# A helical minibinder against a halobacterial DUF5615 protein

The binder covered a surface of the DUF5615 domain-containing protein from Halobacteria that runs from the end of a helix, through a loop and along a strand, to a tryptophan near the C terminus. All structures and binding effects described here were computed, and none was measured.

Target sequence: MRVLADEHIPPAYVSALRGEGHDIVTVGDEIALGAEDTTLLAYARETDRVILSEDTDFRGADPERKVGDHPGVLACDTAATPGEIATAVRRIEAFADGLMGTVFFVPGNWL

Starting binder: SRPLSNEEQKRINSLLAEVMDTIERAAEENPGLSGEEIVELIKKKMGGKIESFVKNASPAVAEQFMRLFDRIMKKLLQ

Predicted structure:
Amino acid sequence: MRVLADEHIPPAYVSALRGEGHDIVTVGDEIALGAEDTTLLAYARETDRVILSEDTDFRGADPERKVGDHPGVLACDTAATPGEIATAVRRIEAFADGLMGTVFFVPGNWL
Amino acid sequence: SRPLSNEEQKRINSLLAEVMDTIERAAEENPGLSGEEIVELIKKKMGGKIESFVKNASPAVAEQFMRLFDRIMKKLLQ
């Protein structure tokens, strides 16, 4: 899965997801640290990356855009273990060619 | 069109996760079933629950769920 992780995602999560073969770009690599949500949304759309974030809907960052106008969001519970996040994302990858406009809560119901 | 709330998204997540759990259990309990046979079993086991969810949901919620559900069913048929 091609993912854009926001700056608040624990590095251990990024490492666990990369270890399973996911293509992760983090804020700071391609986007300035502290970038607004509208910038993250624009980059995610341009690069066709699912957003990994603690933020669930990004609608507040661009109130003129509909929630479904994004390539997908993995709304992360950072109290979870890296293994729990990796398990949830692996199960969600079953829909890999169709996350557009969807918010998935990880690990949520996916363990 | 109206954006989906977090609660609406959670309801979609919950039902999709149940579909996936049912697929996995069906495959474990019935080794050797084809994808087509699993699709029919999911329709039998979950069809009523899915119909009720879609009937009682807003058009936007129903459409989002059905789009994702159809993708899972298509992957089973590949």

The binder's first helix lay against target Val103, Phe104, Phe105 and Trp110 and continued toward Phe95 and Arg91. Its third helix followed the target from Ala94 to Thr102. Each round made two swaps in the best binder so far, called the reference, so the outcome belonged to the pair.

Round 1. Modeling suggested that, with p.Asn6Thr and p.Asn13Ser, the binder lost much of its affinity. Binder Asn13 had hydrogen-bonded to target Trp110 and the backbone of Val103 and Phe105, while binder Asn6 had bonded to target Thr56. The variant could not be placed reliably, so its contacts were unknown. Serine was plausibly too short to bridge the partners of the Asn13 amide.

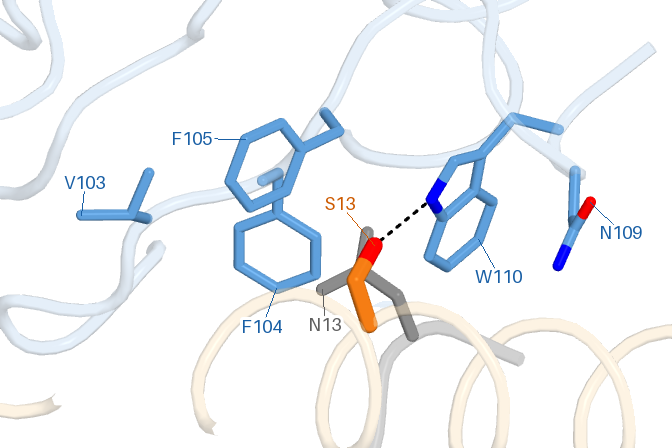
The p.Asn13Ser swap, with the old side chain in gray, the new one in orange, and target residues including Val103, Phe105 and Trp110 in blue. The close-ups each come from a single predicted structure, whose polar contacts are dashed; some don't hold up in repeat predictions, and the text doesn't count them.

Round 2. With p.Leu4Phe and p.Leu68Ala, predicted binding came out weaker than for the reference. Binder Leu4 had only grazed target Arg59 and Val67, and phenylalanine found no lasting partner. Binder Leu68 had rested on target Thr102, a contact that alanine did not keep. That lost packing seemed the likelier cost.

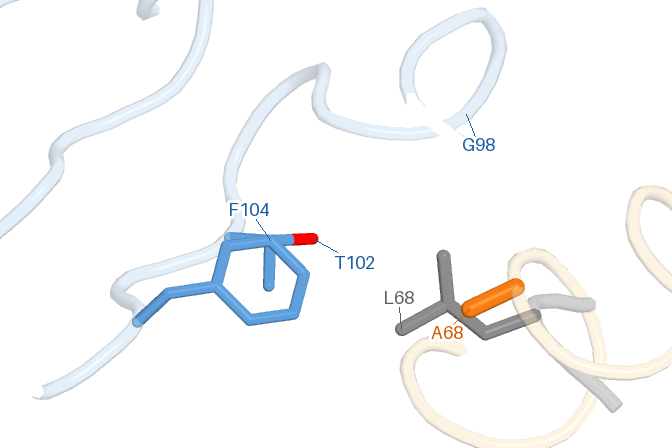
The p.Leu68Ala swap beside target Gly98, Thr102 and Phe104.

Round 3. For the variant carrying p.Asn13Trp and p.Ile72Leu, the computed verdict was a strong destabilization of binding. No dependable binding mode emerged. Binder Ile72 had touched target Phe95, but the more drastic change was at binder position 13, where a bulky indole could hardly copy an amide that both donates and accepts hydrogen bonds.

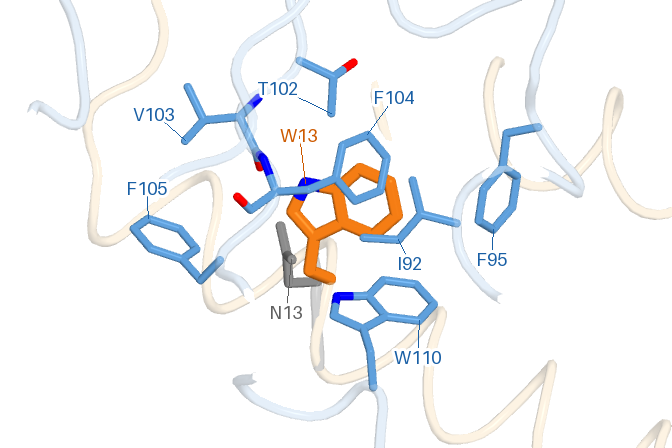
The p.Asn13Trp swap, with the variant laid onto the earlier design's pose, near target Phe95, Val103, Phe105 and Trp110.

Round 4. The swaps p.Asn6His and p.Ala17Gln seemed to diminish predicted affinity. Histidine lay against target Thr56 and Phe105 without asparagine's hydrogen bond, and glutamine met the same target residues as alanine, Asn109 and Trp110. Binder Leu16 lost target Trp110, and binder Arg67 lost its bond to the target Met100 backbone. The added bulk may have disturbed the seating of the helices.

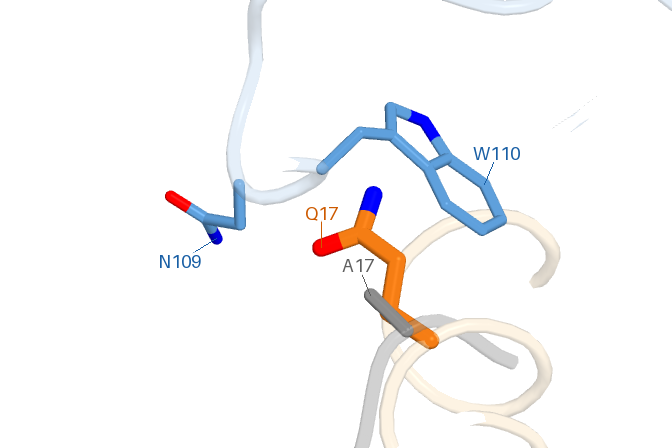
The p.Ala17Gln swap against target Asn109 and Trp110.

Round 5. The modeled grip of the p.Asn13Leu and p.Leu68Thr variant loosened greatly. It had no trustworthy placement on the target. Leucine is close to asparagine in size, but its side chain cannot hydrogen-bond to the target strand, which suggested that filling the space was insufficient. Threonine also offered less nonpolar surface where binder Leu68 had met target Thr102.

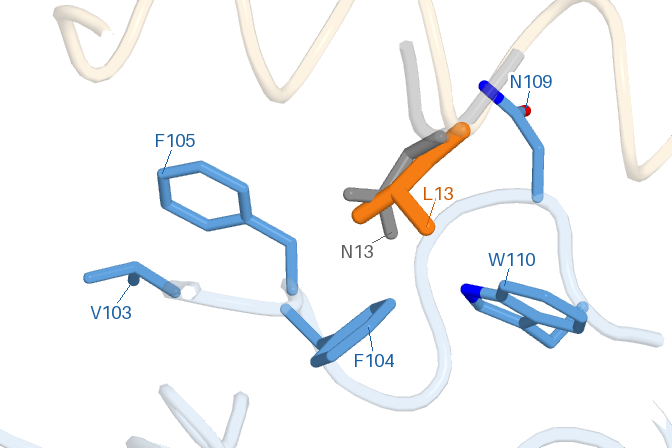
The p.Asn13Leu swap beside target Val103, Phe104, Phe105 and Trp110.

Round 6. Modeling indicated that p.Met20Tyr with p.Lys75Arg cost the binder affinity. Tyrosine kept methionine's contact with target Phe95 and added Trp110. Arginine bonded to the backbone of target Glu93 as well as Ala94, but gave up lysine's salt bridge to target Asp97. The lost charge pair, or a rigid ring replacing a flexible chain, may have outweighed the additions.

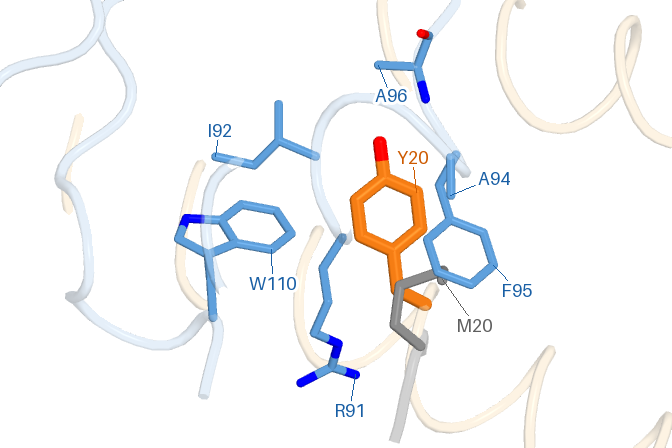
The p.Met20Tyr swap near target Arg91, Phe95 and Trp110.

Round 7. With p.Gln9Tyr and p.Arg71Gln, computed binding came out far stronger, and this variant became the reference. Binder Tyr9 kept glutamine's contacts with target Val103 and Phe105 and extended to Thr102. Binder Gln71 retained arginine's bond to the target Gly98 backbone, added one to the Asp97 backbone and leaned on Ala96. Binder Leu68 also gained target Met100 and Phe104, although binder Arg67 lost its backbone bond and binder Pro3 left target Val67. A broad ring over the strand and a compact amide against the loop plausibly let the surfaces fit more closely.

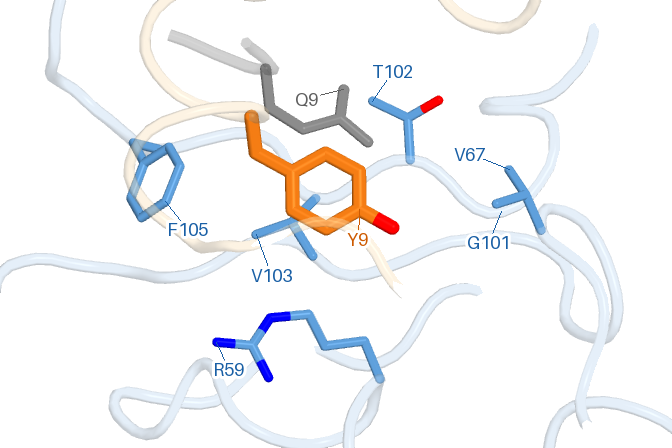
The p.Gln9Tyr swap beside target Thr102, Val103 and Phe105.

Round 8. The pairing of p.Asn13Leu with p.Lys75Arg was predicted to be strongly destabilizing for binding. No reliable complex was obtained. The same arginine had been compatible with a defined complex in round 6, even without the salt bridge to target Asp97, so suspicion fell mainly on removing the hydrogen bonds of binder Asn13.

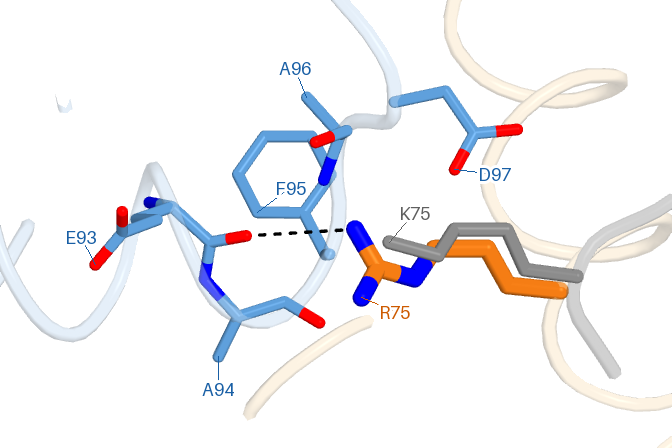
The p.Lys75Arg swap near target Glu93, Ala94 and Asp97.

Round 9. Together, p.Met20Phe and p.Ile72Leu appeared to diminish modeled affinity sharply. Both new side chains kept contact with target Phe95, and phenylalanine also reached Arg91 and Ala94. Binder Leu16, however, came away from target Phe104, and the backbone bond of binder Gln64 moved from target Met100 to Gly101. Reshaping the packing around Phe95 may have unsettled its neighbors.

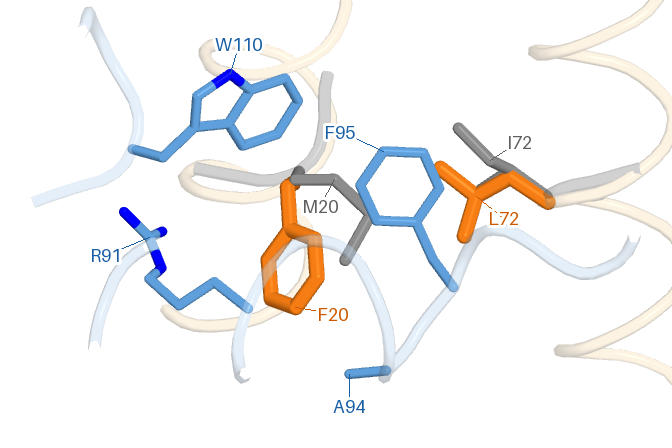
The p.Met20Phe and p.Ile72Leu swaps with target Arg91, Ala94, Phe95 and Trp110.

Round 10. The predicted grip of the p.Pro3Glu and p.Asn6Phe variant loosened. Glutamate touched target Lys66 where proline had touched Arg59. Phenylalanine lay against target Phe58, Arg59 and Phe105 but could not keep the bond to Thr56. Farther off, binder Gln71 lost target Ala96 and its bond to Gly98. The new packing apparently did not repay those losses.

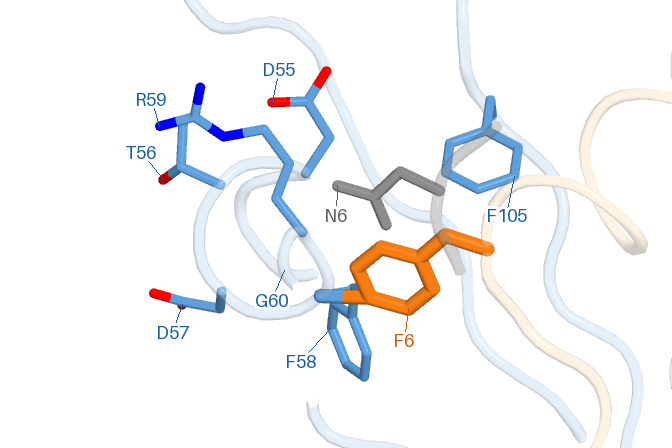
The p.Asn6Phe swap among target Thr56, Phe58, Arg59 and Phe105.

Round 11. Modeling suggested that p.Tyr9Gly and p.Gln71Asn brought a large loss of affinity. Where tyrosine had covered the target strand, glycine merely brushed Phe105, and it may also have weakened the binder helix. Asparagine touched target Asp97 and Met100 but made none of glutamine's backbone bonds, probably because it is a methylene shorter.

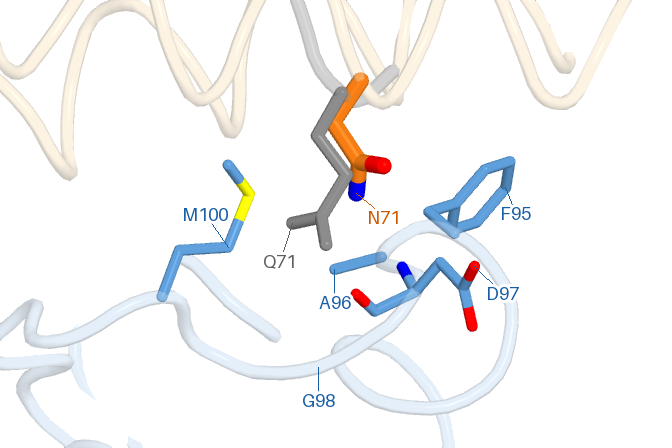
The p.Gln71Asn swap beside target Ala96, Asp97, Gly98 and Met100.

Round 12. With p.Asn13Ile and p.Leu68Val, predicted binding came out far weaker than for the reference. The binder's position was left uncertain. Isoleucine removed the amide that had bonded to the target strand, while valine shortened a side chain that had nestled among target Leu99, Met100, Thr102 and Phe104. Both replacements are beta-branched, which may have suited these helical sites poorly.

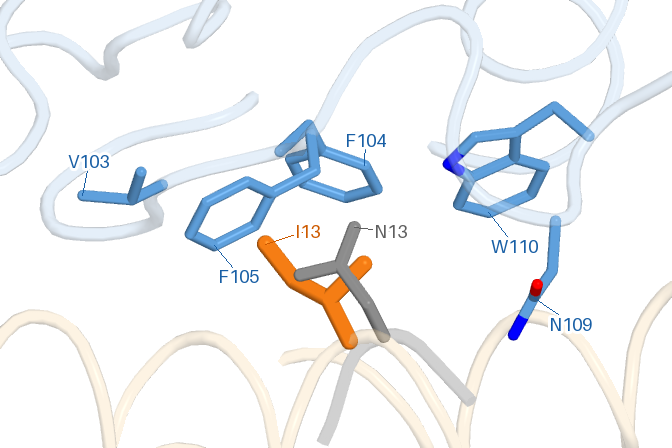
The p.Asn13Ile swap near target Val103, Phe104, Phe105 and Trp110.

Round 13. For p.Asn6Phe with p.Met20Tyr, the computed verdict was a much less stable complex. Phenylalanine lost the bond to target Thr56 and only skimmed Pro63, Val103 and Phe105, while tyrosine again spanned target Phe95 and Trp110. Binder Tyr9 lost target Phe105, and binder Gln64 its bond to target Met100. Two new rings on one helix perhaps shifted it along the surface.

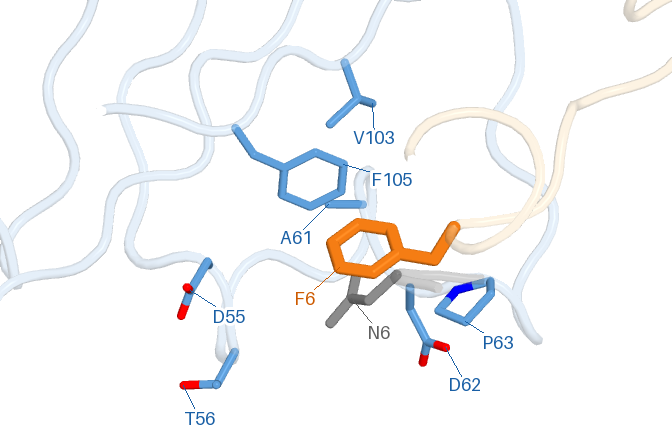
The p.Asn6Phe swap with target Thr56, Pro63, Val103 and Phe105.

Round 14. The swaps p.Asn6Asp and p.Ser14Pro seemed to lower computed affinity. Aspartate kept the bond to target Thr56 but left Phe105, as did binder Tyr9. Proline pressed on target Asn109, which serine had scarcely reached. Because proline lacks the backbone NH needed within a helix, local distortion was a reasonable explanation.

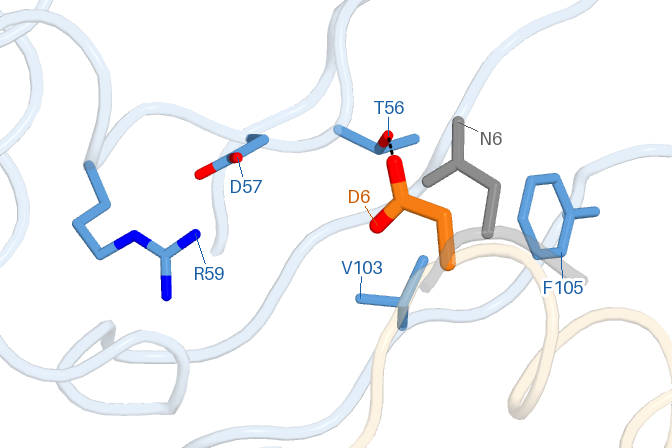
The p.Asn6Asp swap near target Thr56, Arg59 and Phe105.

Round 15. With p.Asn6Phe and p.Gln71Glu, the binder's modeled hold slackened. Phenylalanine again exchanged the bond to target Thr56 for packing on Phe58 and Arg59. Glutamate made only glancing contact with the target loop around Asp97 and Gly98. It has glutamine's shape but no side-chain hydrogen-bond donor, and target Asp97 may have repelled it.

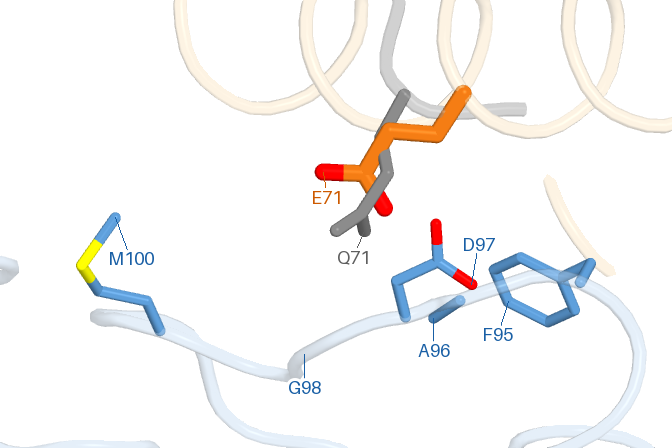
The p.Gln71Glu swap beside target Phe95, Ala96, Asp97 and Gly98.

Round 16. Modeling suggested that, with p.Lys10Arg and p.Ser14Ala, the binder gained affinity, and both swaps entered the reference. Arginine rested on target Phe105 as lysine had, alanine stayed as marginal to target Asn109 as serine, and binder Pro3 left target Arg59. These contacts did not explain the gain. Alanine's preference for helices, or a flat guanidinium against the aromatic ring, might have contributed.

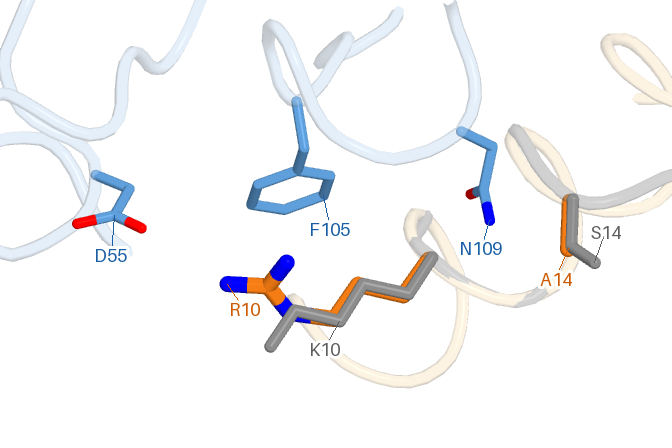
The p.Lys10Arg and p.Ser14Ala swaps with target Asp55, Phe105 and Asn109.

Round 17. With p.Met20Phe and p.Gln71Thr, computed binding came out much weaker than for the new reference. Phenylalanine added target Arg91 to methionine's partners, Phe95 and Trp110. Threonine, presumably too short, made no persistent contact, whereas glutamine had bonded to target Gly98 and touched Ala96, Asp97 and Met100. Binder Leu68 also lost target Leu99, consistent with a looser hold on that loop.

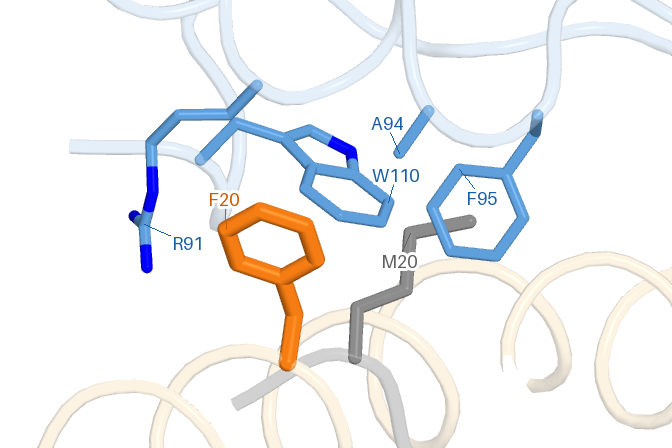
The p.Met20Phe swap among target Arg91, Ala94, Phe95 and Trp110.

Round 18. The combination of p.Asn6Asp and p.Met20Tyr was predicted to destabilize binding greatly. Aspartate bonded to target Thr56, which asparagine did not do in this reference, and tyrosine added target Arg91. Yet binder Asn13 lost its packing on target Trp110, and binder Gln64 and Leu68 lost contacts with target Met100. The local gains seemed to come at the expense of the wider fit.

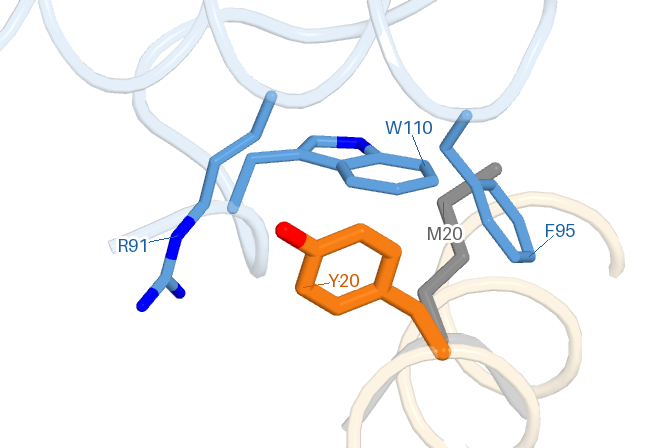
The p.Met20Tyr swap beside target Arg91, Phe95 and Trp110.

Round 19. The swaps p.Glu24Leu and p.Gln64Met appeared to cut predicted affinity severely. Leucine hardly reached target Arg91, with which glutamate had formed a salt bridge. Methionine touched target Thr102 but lacked glutamine's hydrogen bonds to that residue and the Met100 backbone. Binder Leu16, Arg67 and Leu68 also lost some packing. Nonpolar side chains were probably poor substitutes where the target offered polar partners.

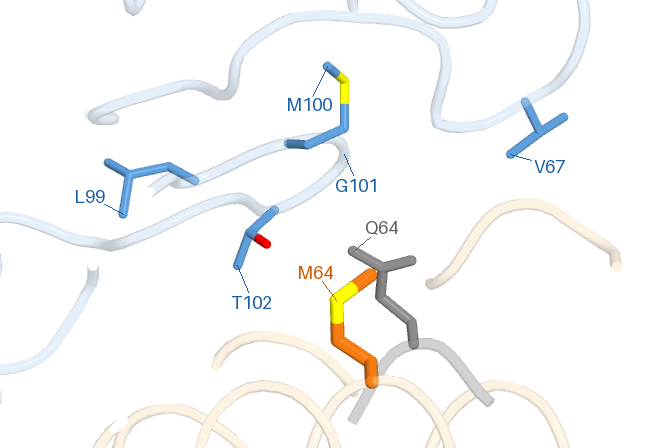
The p.Gln64Met swap near target Val67, Met100, Gly101 and Thr102.

The best design was the reference from round 16, carrying p.Gln9Tyr, p.Lys10Arg, p.Ser14Ala and p.Arg71Gln. It was predicted to bind far better than the starting binder, and its interface was modeled with confidence.

Final binder: SRPLSNEEYRRINALLAEVMDTIERAAEENPGLSGEEIVELIKKKMGGKIESFVKNASPAVAEQFMRLFDQIMKKLLQ

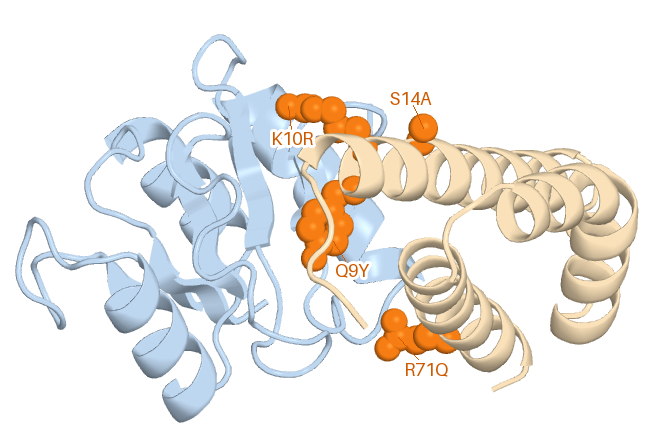
The whole final complex, with the target in pale blue, the binder in pale orange, and side chains that differ from the start as orange spheres.

Along the target strand, the predictions favored a small amide flanked by broad packing. Binder Asn13 bonded to the backbone of target Val103 and Phe105 and to Trp110, and every variant lacking it failed to settle reliably. Binder Tyr9 covered the strand, with binder Asn6 and Arg10 beside target Phe105 and alanines at binder positions 14 and 17.

Against the target loop, they favored amides long enough to reach the backbone, binder Gln64 and Gln71, with a full-sized nonpolar Leu68 between them. The target's aromatic Phe95, Phe104 and Trp110 were best met by nonaromatic chains such as binder Leu16 and Met20. Salt bridges completed the interface, from binder Asp21 and Glu24 to target Arg91 and from binder Lys75 to target Asp97.

On the binder, the predictions disfavored replacing Asn13 or Asn6, putting rings at position 20, shortening Leu68, shortening or acidifying Gln71, placing glycine or proline within the first helix, and making positions 24 and 64 nonpolar. Because the swaps came in pairs, each preference was an inference, firmest where it recurred with different partners. A larger side chain that touched more of the target was often accompanied by lost contacts elsewhere and weaker predicted binding.